# Substitutions in a minibinder against a bacterial cyclic nucleotide-binding domain

The target is a bacterial cyclic nucleotide-binding domain-containing protein.

Target sequence: MEDIKLLKSIPLFKDFKVTELMSVNMVARSETYQRDQIIFKERAKGDSLYVIKKGKCRVIKTDSFGEEHVLALLKAGEYFGEISLVDRAPRSATVAAQEDCELLVIKRGDFKNLIAGNQDIERKFYRSFSEVLCERLRITNENLTFSHEINKMLQELD

The site spans the target's long C-terminal helix and the strands and loops of the neighbouring domain. The binder has 67 residues and three helices.

Starting binder sequence: MTKEEIKDRIRELAEMIEKSENLDEHMEVRKEIIEFLEKVEDEELRAIIKLLLGRIQMLIQKGARSV

Backbone model:
Amino acid sequence: MEDIKLLKSIPLFKDFKVTELMSVNMVARSETYQRDQIIFKERAKGDSLYVIKKGKCRVIKTDSFGEEHVLALLKAGEYFGEISLVDRAPRSATVAAQEDCELLVIKRGDFKNLIAGNQDIERKFYRSFSEVLCERLRITNENLTFSHEINKMLQELD
Amino acid sequence: MTKEEIKDRIRELAEMIEKSENLDEHMEVRKEIIEFLEKVEDEELRAIIKLLLGRIQMLIQKGARSV
């Protein structure tokens, strides 16, 4: 039940019934990572969603000068790598354990087998995924407004 | 740099934020914003540059959650 509550809190699974969450949990695997252990590297083939049960993970990119930058800290209850359930694009950053971690891991192949056998799960998942894409579009439109606001501020300094 | 040159660079950086689409591009834009902020002394112009920095930091944080 602890893992079911965790899965329910994830936006991609927000409309799943308890029985559907139990099905997702059955294809999930528990993995542990020690502090500073790499979960996956930038440019690696993306094939899994990770949900943090315990601990913290950091998202890292290395710049063109070889310097490492921490872009985010992710904590218990958060998730990463969800795009890999639908897309095969390379990972856009490295993720490493900030401290000892326990993660739930859902592999794309196992997830695809699950939804092929259950149309309600498939429909709910893709609807939720579409909502995530719509939110991204709203953020893009907000960038246009921001640029106009900057131009207006600069004109008013005259 | 003249005040007008500084304003022109700010406009350019704002457009770079608008056009950036992934973490690599966001990080490059952030670097340019930080470097430029170090060169500008005018407090009103610095305040506007800090708005650019806040915006790109938000985009990086959102992008970092989509890895």

Every structure and effect on binding here comes from a model's prediction and scoring of the interface, not from measurement. Each variant is built on and compared with the working design, the best so far.

## 1. R65Q

Binder Arg65, ending helix 3, lies against target Leu74 and forms a salt bridge with Glu78. The variant is level with the starting design by the score and is not kept. Gln65 trades those contacts for a backbone-to-backbone hydrogen bond with target Gly81, so the salt bridge seems dispensable.

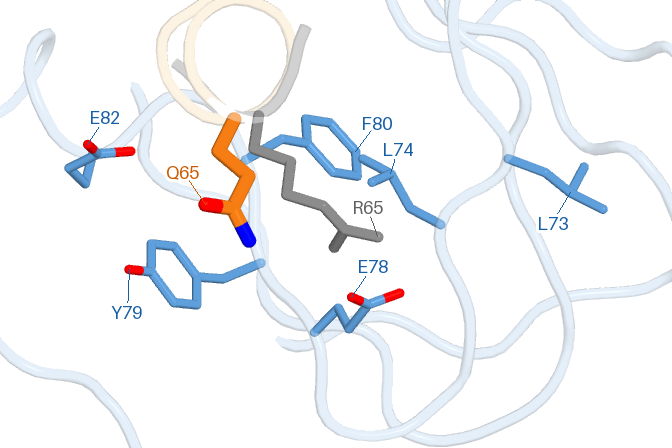
R65Q near target Leu74 and Glu78, with the old side chain gray, the new one orange and target residues blue. Each close-up shows one of several predicted models, with close polar atoms joined by dashes; the text counts only contacts that most of the models share.

## 2. I10N, R11F, L59Y

Binder Ile10 and Arg11 touch target Leu154, and Arg11 hydrogen-bonds to Asn151. Binder Leu59 grazes target Ile139 and Asn143. By the score, this variant is inferior. The model cannot place it reliably. Polar asparagine may suit the leucine contact poorly, or the new rings may crowd the helix.

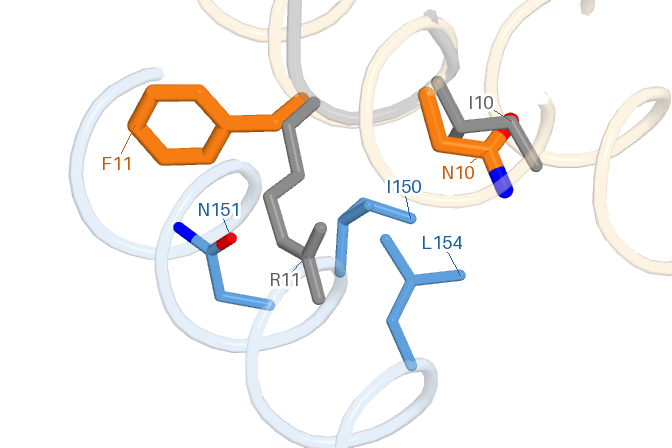
I10N and R11F, overlaid on the working design's pose near target Asn151 and Leu154.

## 3. I10V

Binder Ile10, which rests on target Leu154, is shortened by a carbon. The score is essentially unchanged, and isoleucine stays. Val10 still reaches Leu154, suggesting that either branched hydrophobic side chain serves.

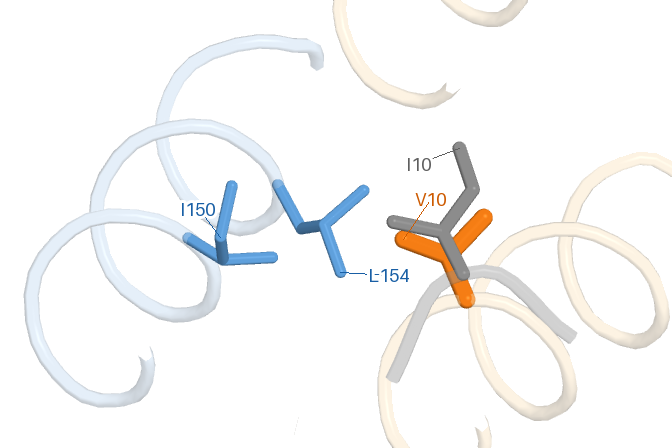
I10V beside target Ile150 and Leu154.

## 4. D24S, E28H, R30S

In helix 2, binder Asp24 pairs with target Lys61 but sits near the like-charged Glu42. Binder Glu28 brushes target Ser64, and binder Arg30 brushes target His69 and Leu71. The combination scores as inferior. Its placement is uncertain. Losing the salt bridge may cost more than relieving the repulsion gains, though the other substitutions could be responsible.

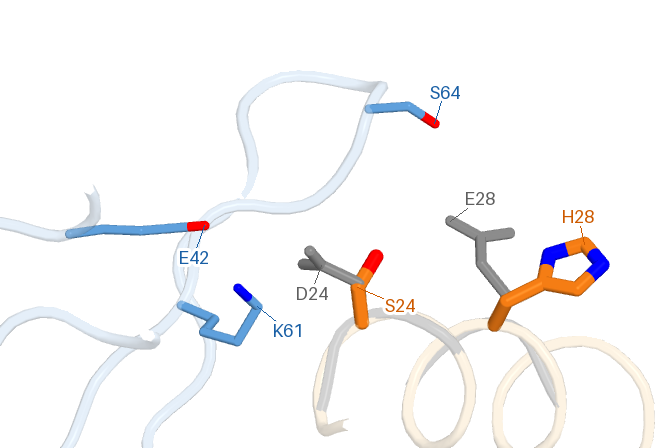
D24S and E28H, overlaid on the working design's pose near target Glu42, Lys61 and Ser64.

## 5. K7R, A14Y, L23Y

Binder Lys7 touches target Leu154 and pairs with Asp158. Binder Ala14 meets target Ile150 and hydrogen-bonds through its backbone to Ser147, while binder Leu23 nestles against target Lys61, Leu71 and Ser92. The result is far inferior by the score. No dependable binding mode emerges. Arginine preserves the charge, so the bulky tyrosines are the likelier cause.

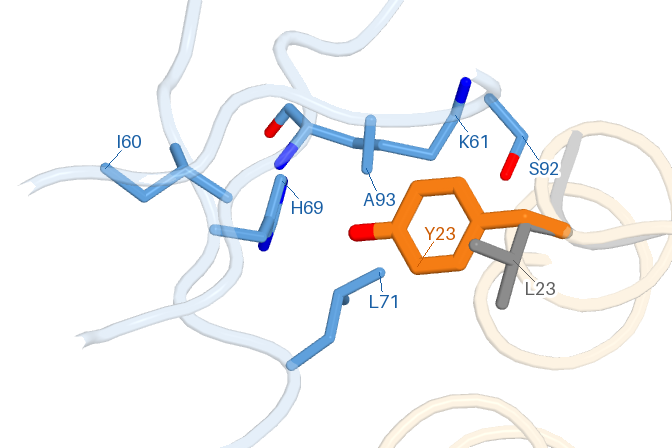
L23Y, overlaid on the working design's pose near target Lys61, Leu71 and Ser92.

## 6. E4N, I17Q, A64W

Binder Glu4 lies near the like-charged target Asp158, and binder Ile17 skims target Asn143 and Phe146. Binder Ala64 sits against target Val59 and Leu71. The score rates the variant inferior. The model is unsure where it binds. Tryptophan may overfill the space beside the strands, or glutamine may weaken the binder's own packing.

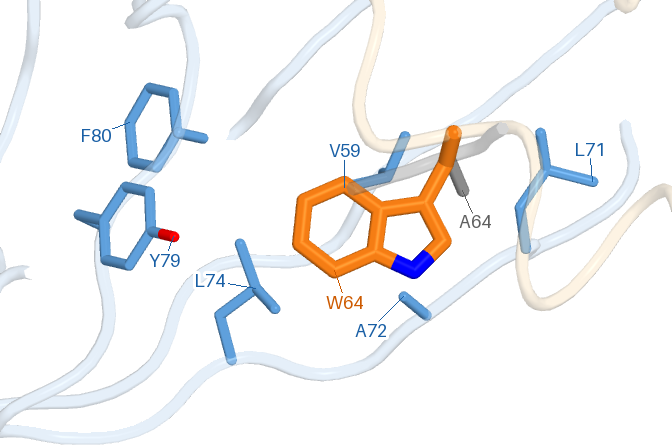
A64W among target Val59, Leu71, Tyr79 and Phe80.

## 7. K7M

Binder Lys7, with its Leu154 contact and Asp158 salt bridge on the target, becomes an uncharged residue of similar length. The two designs score about alike, so lysine stays. Met7 touches both partners, suggesting that reach matters more than charge here.

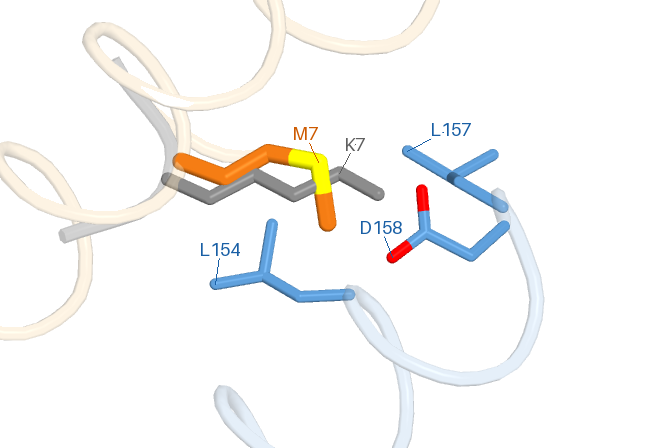
K7M near target Leu154, Leu157 and Asp158.

## 8. Q57M

Binder Gln57, in helix 3, has no lasting contact with the target. The score hardly moves, and glutamine remains. Met57 finds no steady partner either, which probably explains the tie.

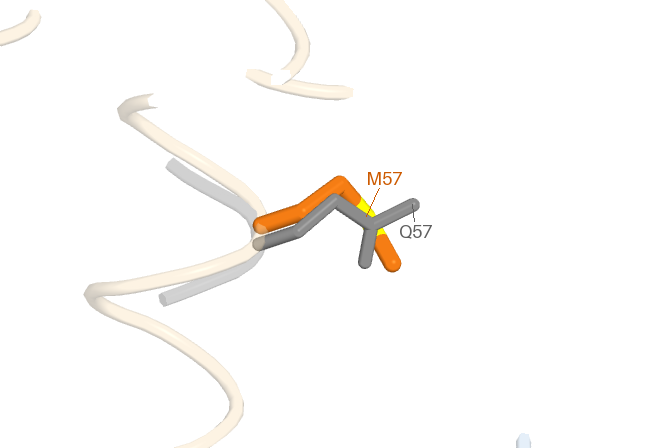
Q57M, with no target residue close enough to draw.

## 9. E18A

Binder Glu18, in helix 1, leans on target Leu144 and hydrogen-bonds to Ser147. This variant is superior by the score and becomes the working design. Ala18 touches target Asn143 instead, and binder Arg11 loses its hydrogen bond to target Asn151. Predicted binding thus improves despite lost hydrogen bonds. A small, helix-favoring residue may let the helices settle together without the cost of partly burying a charge.

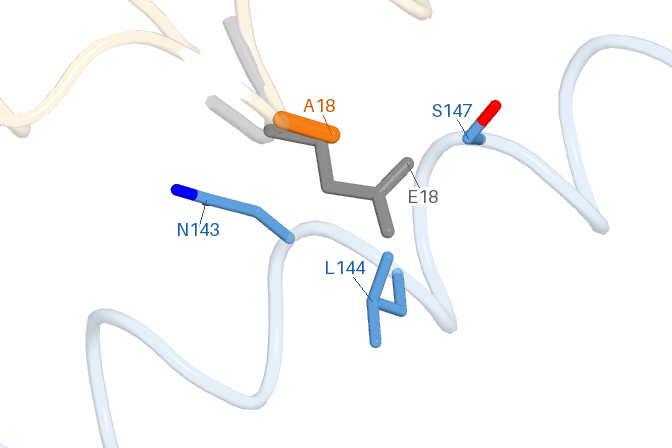
E18A facing target Asn143, Leu144 and Ser147.

## 10. I10F, A18V, E44S

Binder Ile10, Ala18 and Glu44 touch target Leu154, Asn143 and Leu157, respectively. Together the substitutions prove inferior by the score. Phe10 keeps its partner and Val18 adds target Leu144, but Ser44 has no steady contact. Binder Lys7 and Arg11 also leave Leu154, and Glu4 leaves the vicinity of Asp158. The added bulk may lever helix 1 away from the target.

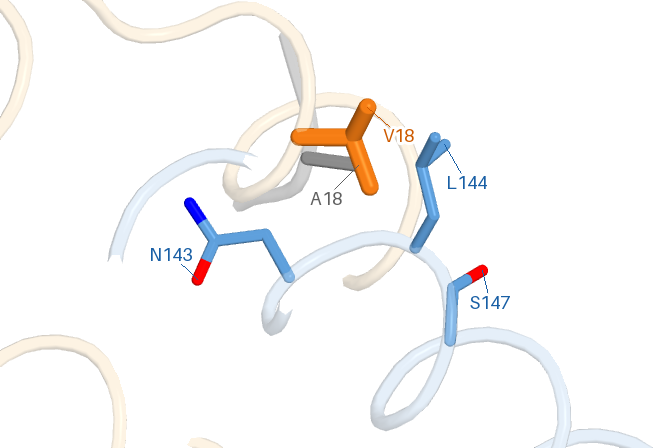
A18V beside target Asn143, Leu144 and Ser147.

## 11. M27F, L51V, L59Q

Binder Met27 rests on target Lys61, His69 and Leu71. Binder Leu51 covers target Phe146, Ile150 and Met153, and binder Leu59 now meets target Asn143. The variant is inferior to the working design by the score.

Phe27 adds target Asp63 and Gln59 hydrogen-bonds to Asn143, but Val51 retains only Phe146. Binder Arg55, Gln57 and Gln61 gain hydrogen bonds to the target backbone, while binder Ala14, Leu23 and Lys31 lose contact with target Ser147, Lys61 and Phe65, respectively. The polar gains apparently fail to repay the lost packing.

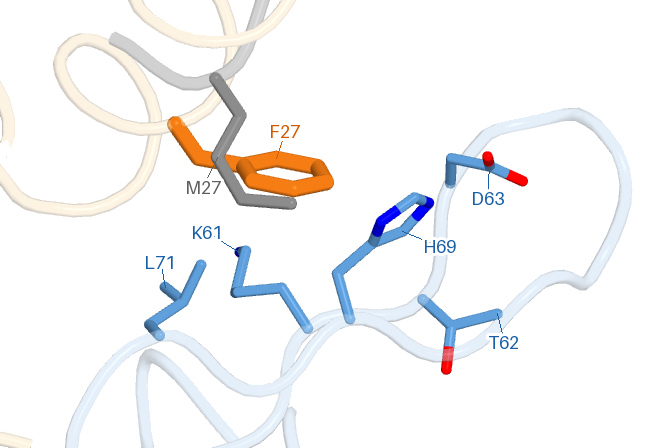
M27F near target Lys61, Asp63, His69 and Leu71.

## 12. K3R, I48L, S66H

Binder Lys3 grazes target Leu157, and binder Ile48 contacts target Ile150, Leu154 and Leu157. In the tail, binder Ser66 hydrogen-bonds to target Arg136. By the score the variant is superior, and all three substitutions carry forward.

Arg3 remains peripheral, Leu48 settles on target Met153 and Leu154, and binder Leu45 loses target Leu157. His66 lies against Arg136 and hydrogen-bonds to both it and target Glu82. Its ring, able to donate and accept hydrogen bonds, plausibly anchors the tail, although its contribution is not isolated.

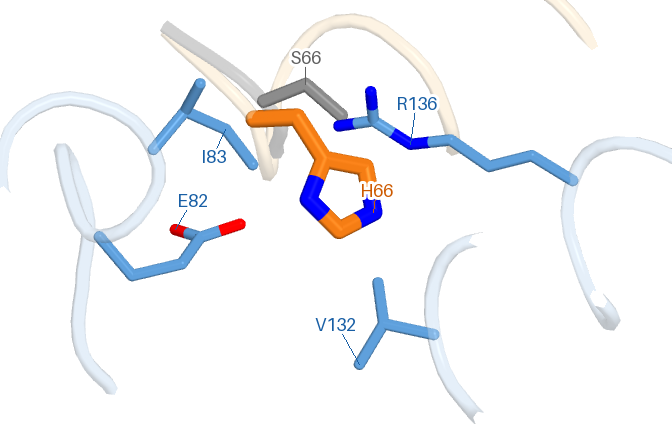
S66H near target Glu82 and Arg136.

## 13. A14L, L23V, L51F

Binder Ala14 touches target Ser147 and Ile150, binder Leu23 meets target Lys61, Leu71 and Ser92, and binder Leu51 rests on target Ile150 and Met153. This set scores as far inferior. The model finds no convincing arrangement. Enlarging both residues around Ile150 may hold the helices apart, and valine may fall short of the strands.

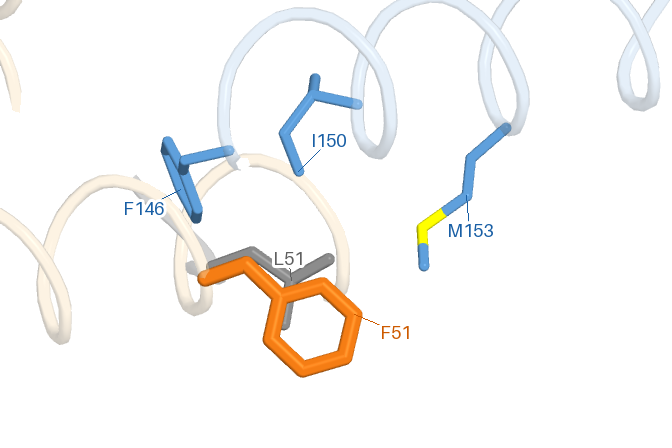
L51F, overlaid on the working design's pose near target Phe146, Ile150 and Met153.

## 14. M27L, K31R, L59V

Binder Met27 touches target Lys61, Asp63, His69 and Leu71. Binder Lys31 lies on target Phe65, and binder Leu59 on target Asn143. The score finds this variant superior, making it the working design.

Leu27 keeps all its partners but Asp63, Arg31 stays on Phe65, and Val59 only brushes target Ile139 and Asn143. Binder Ala18 gains target Leu144, and binder Leu51 regains target Phe146. Less bulk at 59 may allow a closer fit, or arginine may suit the aromatic ring, but these effects cannot be separated.

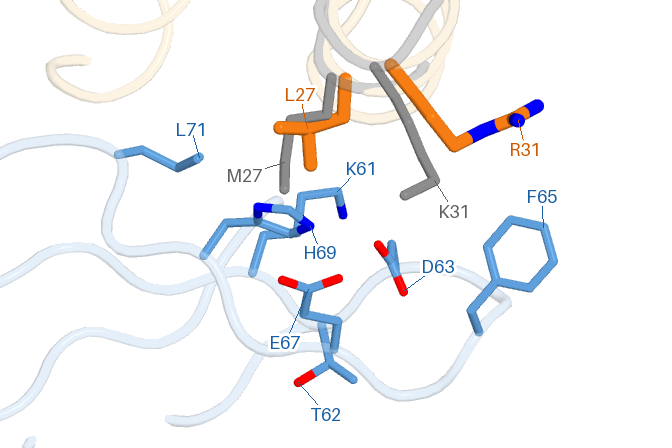
M27L and K31R near target Lys61, Phe65, His69 and Leu71.

## 15. E15Q, V29I, Q61E

Binder Glu15 skims target Ser147, binder Val29 has no steady target partner, and binder Gln61 skims target Leu71 and Ala72. The score is comparable, so the working design stands. Gln15 and Glu61 remain marginal and Ile29 stays out of contact, probably explaining the indifference, although binder Arg55 now rests against target Asn143.

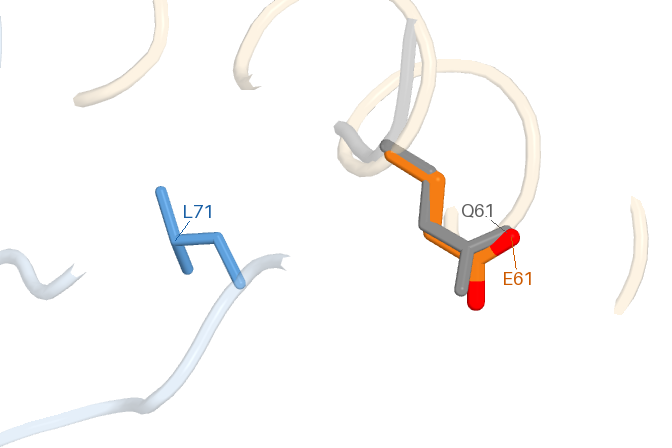
Q61E near target Leu71.

## 16. F36L

Binder Phe36, in helix 2, makes no consistent target contact. Replacing it leaves the score about the same, and phenylalanine is retained. Leu36 is also off the interface and presumably supports the fold adequately.

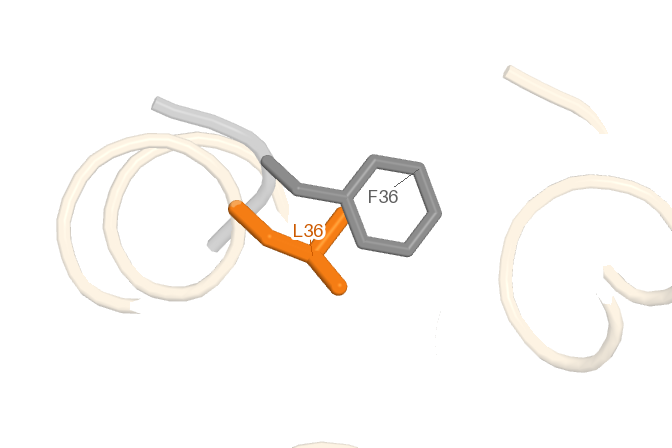
F36L, with no target residue within drawing range.

## 17. E44Q

Binder Glu44 lies against target Leu157. The score shows no clear preference, and glutamate stays. Gln44 keeps the contact, which likely depends on the carbon chain the two residues share.

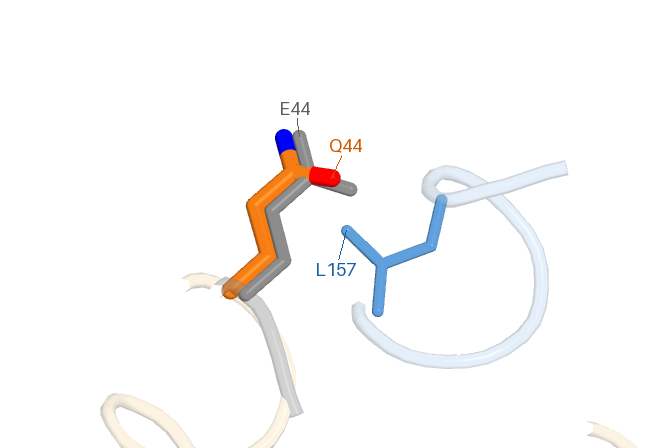
E44Q beside target Leu157.

## The final design

Variant 14 is the best overall, carrying K3R, E18A, M27L, K31R, I48L, L59V and S66H. It is far superior to the start by the score, and its interface is predicted with confidence.

Final binder sequence: MTREEIKDRIRELAEMIAKSENLDEHLEVRREIIEFLEKVEDEELRALIKLLLGRIQMVIQKGARHV

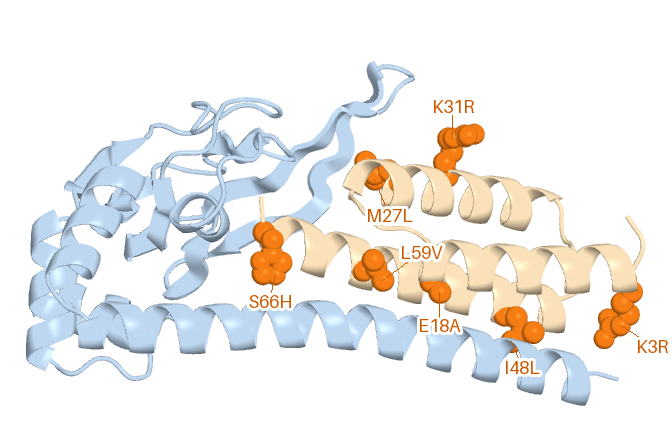
The final complex, with the target pale blue, the binder pale orange and side chains changed from the start as orange spheres.

## What this target wants from a binder

Along the target's long helix, the predictions favor aliphatic side chains at binder positions 10, 48, 51 and 52, covering target Phe146, Ile150, Met153 and Leu154. They favor alanine at binder 14 and 18 and accommodate valine at 59. Binder Arg55 adds a hydrogen bond to target Asn143.

On the strands, the favored design gathers binder Leu23, Leu27, Ile60 and Ala64 around target Leu71. Binder Asp24 pairs with target Lys61, binder Arg31 lies on target Phe65, and binder His66 reaches target Glu82 and Arg136. Charge seems optional at binder 7, 44 and 65, each tested alone.

The predictions argue against enlarging binder Ala14 or Ala64, resizing Leu23 or Leu51, and removing the Asp24 charge, though each warning rests on combined substitutions. Overall, they favor a close fit over extra hydrogen bonds or bulk.